Nanobody variants against a bacterial DUF4333 domain-containing protein

The target was a bacterial DUF4333 domain-containing protein: MRFLAAMAVMFVMGSHAAAHEGKATAQGVTEMFATGEAMRLVPKGATVTDTTCKSIDVAADTRYQCTVTYSD

The starting nanobody, numbered sequentially along its chain, was: EVQLVESGGGLVQPGGSLTLSCAASGSTSSIEFMAWYRQAPGKKRELVAGIFGGDHTLYMDSVKGRFTISRDNAKNSVYLQMNSLRAEDTAVYYCAAIRRRGDLSYEYWGQGTLVTVSS

Backbone model:
């Protein structure tokens, strides 16, 4: 049975801070490529707050996927 | 092509400071992203700080507030100011760059410069 009231409370606000938090994700044959491509997607004026990378096996190759988190 | 040459490494006491420099030469006008990576013995190479264009910087958490990356486009150089150094900052530091030419991107690395924090 339910829990919807929490929803309204969560909007408290926005305070939200929230942020215009965004994430940009890109892949590349190296972590460096993937990071650079992800950084390319960050909007001008935004602040980068985190970056994480992981390796992905695709067929017989390894690629990297990096996500950059940003806020304005 | 792009060549990257690091300098500024050396031996320093805990709490001390060093500035690393990376000079890029060659086809440098299309370099979009420059970064410092480091590798300590027995560990994976890890991103320390990066700069995209002139306005987007990123830092690994353990260096935020202590390290500052900056870029001088007129000199095609990137710098890493390292303050409040700790033993765990001991590593070979590498400069890296991504150059874009049309749809192609190229990755370049310097030879590395050793930073030793004695303690």
């Amino acid at each position: 049975m339910r829990f919807l009231a929490a929803m309204a409370v969560m909007f408290v606000m926005g305070s939200h801070a929230a942020a215009h938090e965004g994430k940009a994700t890109a892949q590349g044959v190296t972590e460096m490529f993937a990071t650079g491509e992800a950084m390319r997607l960050v909007p001008k004026g935004a602040t980068v707050t985190d970056t994480t990378c992981k390796s992905i096996d695709v067929a017989a190759d390894t690629r990297y996927q990096c996500t950059v988190t940003y806020s304005d | 092509e792009v060549q990257l040459v690091e300098s500024g490494g050396g031996l320093v006491q805990p709490g001390g400071s060093l500035t690393l420099s990376c000079a890029a030469s060659g086809s440098t006008s299309s370099i979009e992203f420059m970064a410092w990576y480091r590798q300590a013995p027995g560990k994976k190479r890890e991103l320390v700080a990066g700069i995209f264009g002139g306005d987007h910087t990123l830092y690994m958490d353990s260096v935020k507030g202590r390290f500052t990356i900056s870029r001088d486009n007129a000199k095609n150089s990137v710098y890493l100011q390292m303050n409040s150094l700790r033993a765990e900052d001991t590593a070979v530091y590498y400069c890296a760059a991504i150059r874009r030419r049309g749809d192609l991107s190229y990755e370049y690395w310097g030879q590395g410069t050793l930073v030793t924090v004695s303690s």

All structures and effects on binding were computational predictions, and none was measured.

The first mutant carried E107→N in CDR3, where the glutamate hydrogen-bonded to target T30 and lay against T30 and M32. It underperformed the starting design in silico, so the start remained the current lead. No reliable binding pose emerged, but the shorter, neutral asparagine may have been unable to reach T30.

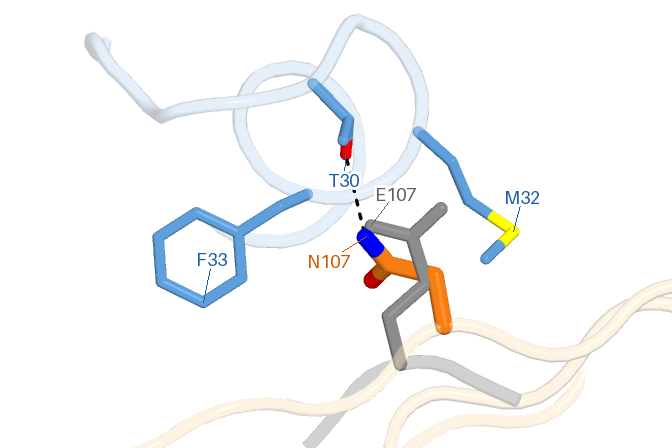
E107→N is shown with the old side chain in gray, the new one in orange and target T30, M32 and F33 in blue. Throughout, dashed lines are the polar contacts of just the one model drawn; the text counts only contacts that most of the models share.

In CDR2, L58→M replaced a leucine that rested on target M39 and V48. The edit was expected to reduce affinity. The complex could not be modelled with confidence, although a flexible, unbranched methionine plausibly suited this patch less well than compact leucine.

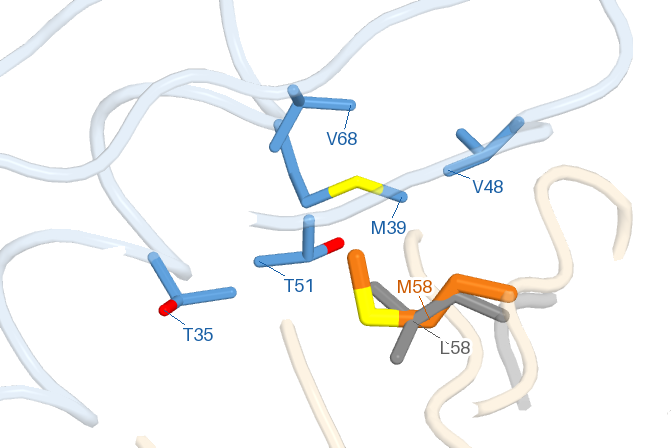
L58→M is shown with target T35, M39, V48, T51 and V68.

L58→Q put a polar amide in place of the same leucine beside target M39 and V48. This mutant also fell behind the current lead in silico. Its pose was uncertain, and either the added length or the loss of hydrophobic surface could have been responsible.

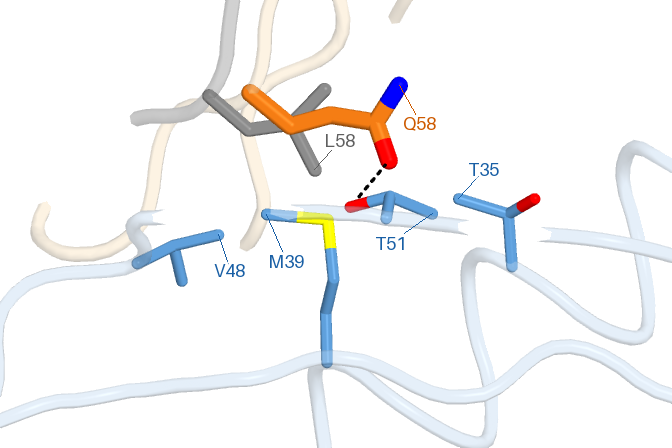
L58→Q appears beside target T35, M39, V48 and T51.

E32→L + E107→Q removed two negative charges from the binder. E32, in CDR1, formed a salt bridge with target R40 while sitting near the like-charged E37, and binder E107 contacted target T30 and M32. The pair was predicted to reduce affinity. There was no dependable pose, and the loss could not be assigned to either edit.

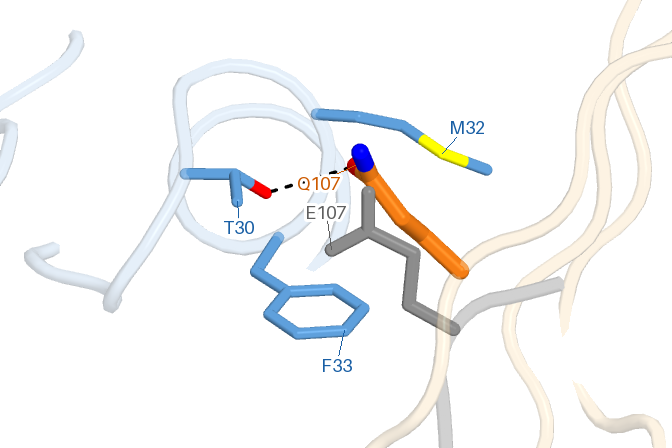
The E107→Q edit is shown with target T30, M32 and F33.

H56→N changed a CDR2 histidine that leaned on target V42 and hydrogen-bonded to the backbone of P43. The mutant outperformed the start in silico and became the current lead. Asparagine made hydrogen bonds to the backbone of target V42 and G45, suggesting that a small amide matched this loop better than an imidazole ring.

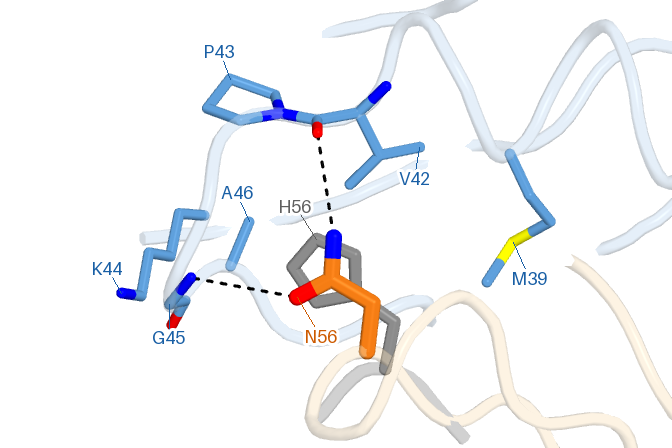
H56→N is shown with target M39 and the loop from V42 to A46.

At the neighbouring position, D55→Y replaced an aspartate that only grazed target K44. This edit was expected to enhance affinity and joined N56 in the current lead. The tyrosine settled against K44, probably because its ring offered a broad surface to the hydrocarbon stem of the lysine.

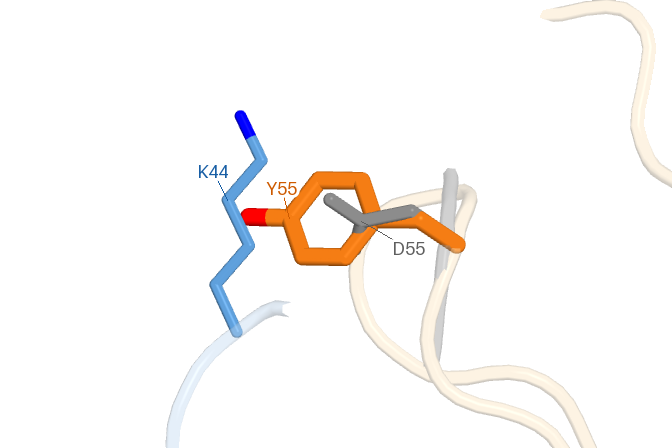
D55→Y appears next to target K44.

E32→L was then made alone. In the current lead, binder E32 still lay near target E37, though its salt bridge to R40 was not seen. The mutant underperformed in silico. Leucine found no consistent partner, and binder A35 lost a contact with target M32. Any relief of charge repulsion was apparently outweighed, for reasons the local contacts did not make clear.

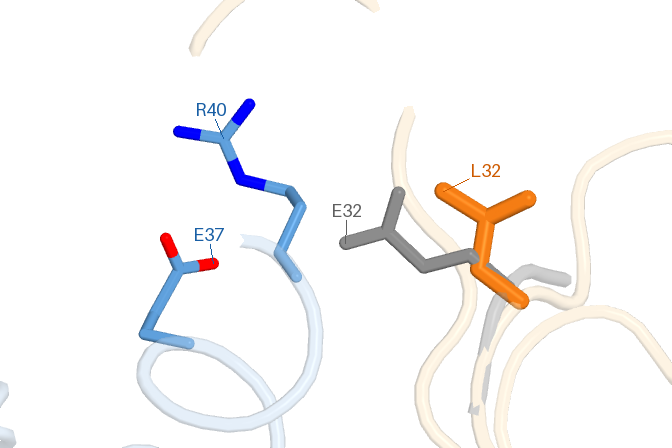
E32→L is shown with target E37 and R40.

R100→D + E107→V altered two CDR3 residues. R100 formed a salt bridge with target E37 and lay along R40 despite their shared charge, while binder E107 hydrogen-bonded to target T30 and touched M32 and F33. Predicted affinity fell. Aspartate made no lasting contact, valine retained only M32, and binder W109 lost its own contact with that methionine. Losing the salt bridge or the hydrogen bond could each have contributed.

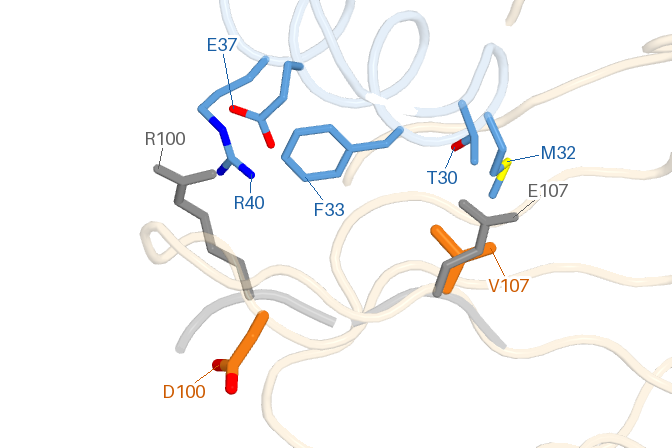
R100→D + E107→V is shown with target T30, M32, F33, E37 and R40.

L58→Y introduced an aromatic ring where leucine met target M39 and V48. It was expected to reduce affinity sharply. Tyrosine touched target V48, D50 and T51 but no longer M39, and binder A35 parted from target M32. The ring was probably too large for the space, in keeping with the results for the longer methionine and glutamine.

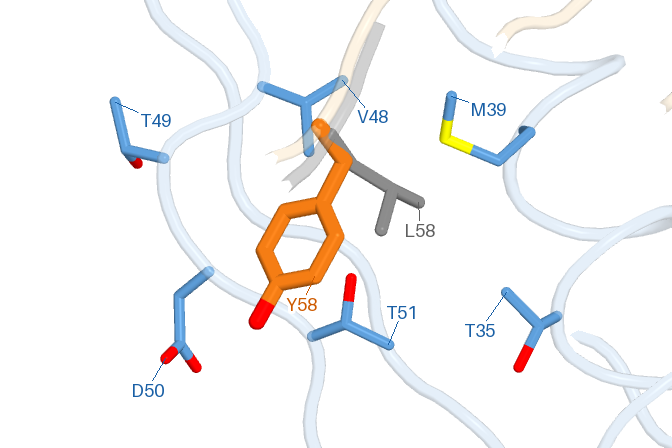
L58→Y appears with target T35, M39 and V48 to T51.

In CDR1, F33→L replaced a binder phenylalanine that covered target M32, T35, G36 and M39. The mutant underperformed the current lead in silico. Leucine only brushed M32 and G36, and the contact between binder A35 and target M32 disappeared. Glycine leaves a shallow hollow on a helix, and a flat ring likely filled the one at G36 better.

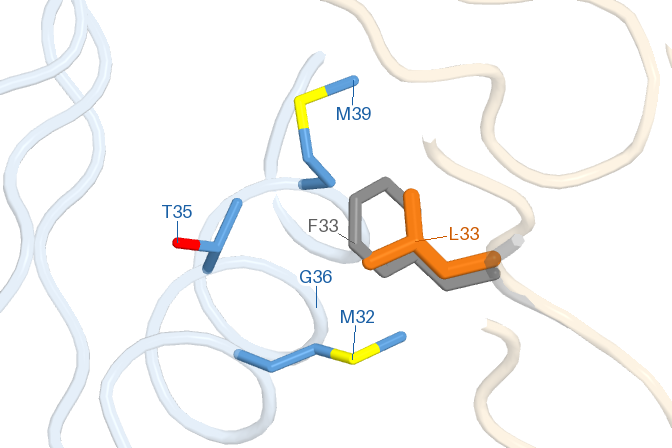
Binder F33→L is shown with target M32, T35, G36 and M39.

Y55→E exchanged the tyrosine lying against target K44 for an acid. The edit was predicted to weaken binding. Like the original aspartate, glutamate made only glancing contact with the lysine, which suggested that aromatic packing mattered more here than an opposite charge.

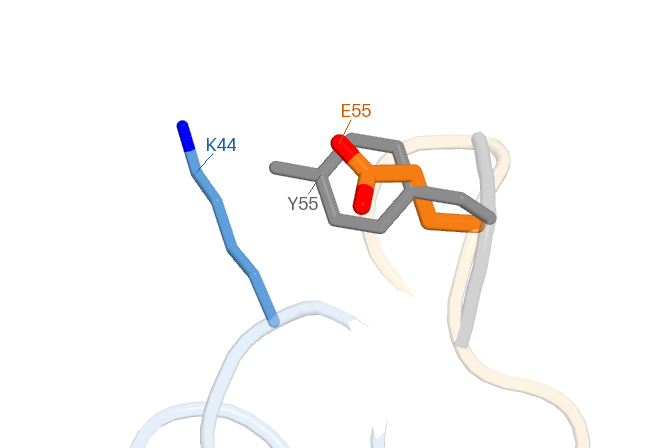
Y55→E appears beside target K44.

A96→W enlarged a CDR3 alanine that touched target M32. In silico, this mutant underperformed by a wide margin. Tryptophan still contacted M32, but binder F33, A35 and I98 all lost hold of it, and binder Y106 picked up a contact with target F3. The bulky indole appeared to crowd the pocket around the methionine and shift the pose.

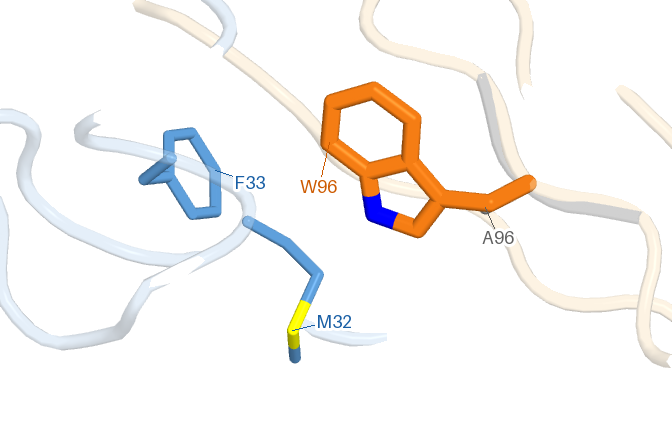
A96→W is shown with target M32 and F33, with the old binder laid onto the new pose.

F33→Y added a hydroxyl to the binder ring that spanned target M32, T35, G36 and M39. It was expected to enhance affinity and was carried forward with Y55 and N56. Tyrosine kept the same partners, consistent with a preference for an aromatic ring, but the contacts did not explain the benefit of the hydroxyl.

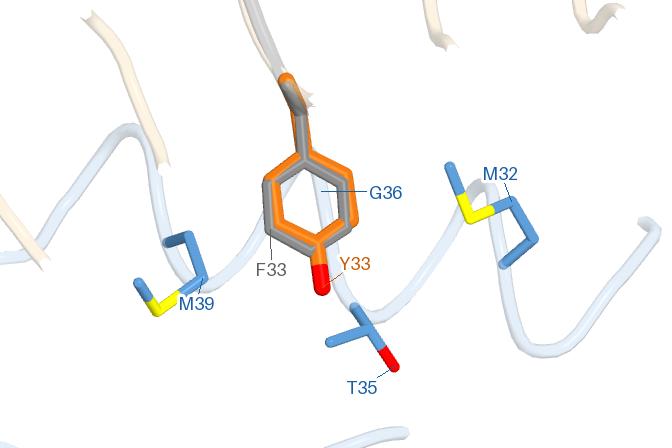
Binder F33→Y appears with target M32, T35, G36 and M39.

A96→W + E107→L changed both the alanine next to target M32 and the glutamate that contacted target T30 and M32. Predicted affinity dropped far below that of the current lead. No trustworthy pose was obtained. The result resembled that of A96→W alone, so crowding was a likely cause, and the share due to leucine remained unknown.

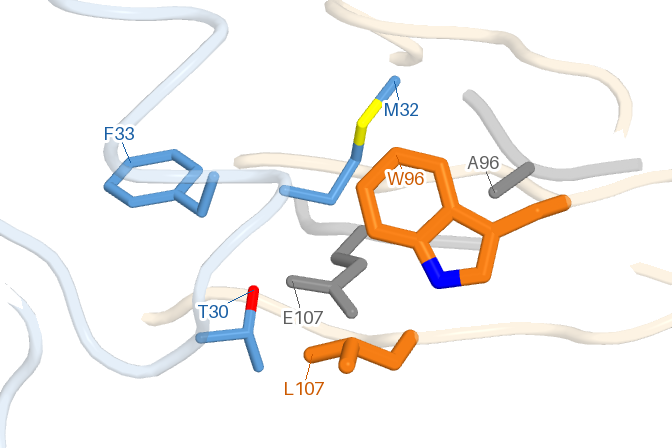
A96→W + E107→L is shown with target T30, M32 and F33.

E107→S shortened the side chain that hydrogen-bonded to target T30 and rested on M32. The mutant underperformed in silico. Serine touched target F33 instead, binder Y33 lost target M32 and T35, and binder E32 no longer sat near target E37. As with asparagine, a short polar group seemed unable to replace a glutamate that may have helped hold the binder in register.

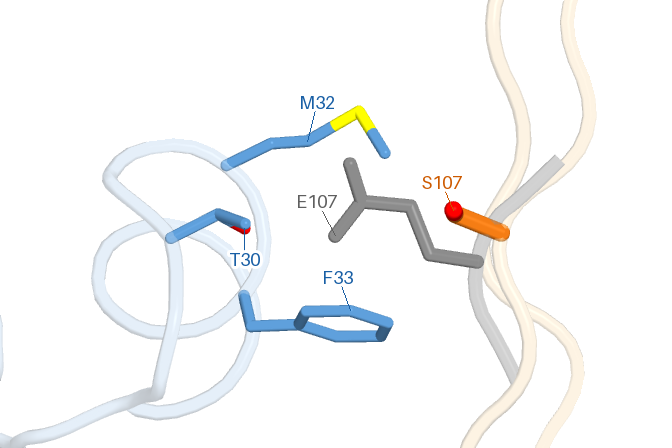
E107→S appears with target T30, M32 and F33.

T57→R + L58→N edited adjacent CDR2 residues. T57 only skimmed target M39 and V48, whereas L58 sat against both. The mutant outperformed the current lead in silico, and both edits were kept. Arginine stayed at the margin of the interface, while asparagine preserved the contacts with M39 and V48 and added a hydrogen bond to target T51. An amide close to leucine in shape may have fitted where longer side chains did not, but neither edit was tested alone, so the gain belonged to the pair.

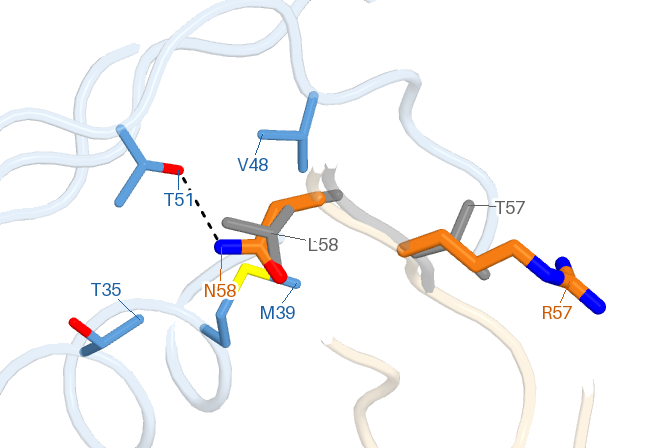
T57→R + L58→N is shown with target T35, M39, V48 and T51.

The best design overall carried F33→Y + D55→Y + H56→N + T57→R + L58→N. It far outperformed the start in silico, and its interface was predicted with confidence. Its sequence was: EVQLVESGGGLVQPGGSLTLSCAASGSTSSIEYMAWYRQAPGKKRELVAGIFGGYNRNYMDSVKGRFTISRDNAKNSVYLQMNSLRAEDTAVYYCAAIRRRGDLSYEYWGQGTLVTVSS

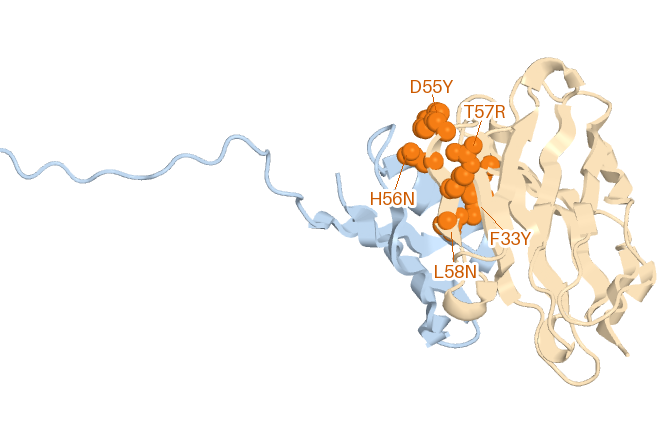
The final complex is shown with the target in pale blue, the binder in pale orange and the side chains that differ from the start as orange spheres.

Against this target, the predictions favored a binder that surrounded target M32 with Y33, A35, Y37, A96, I98 and W109. Binder position 33 did best with an aromatic ring, preferably tyrosine, and position 96 with the small alanine. Glutamate at 107 was preferred for its apparent reach to target T30. Keeping binder E32 and R100 opposite target R40 and E37 was also favored, though R100 was only changed as part of a pair. In CDR2, the predictions favored a ring at 55 against target K44, a small amide at 56 for the loop backbone, and a compact residue at 58 beside target M39, V48 and T51, best of all asparagine accompanied by binder R57. They argued most strongly against bulky rings at 58 and 96, and also against longer flexible chains at 58, acids at 55, leucine at 32 or 33, and short neutral residues at 107.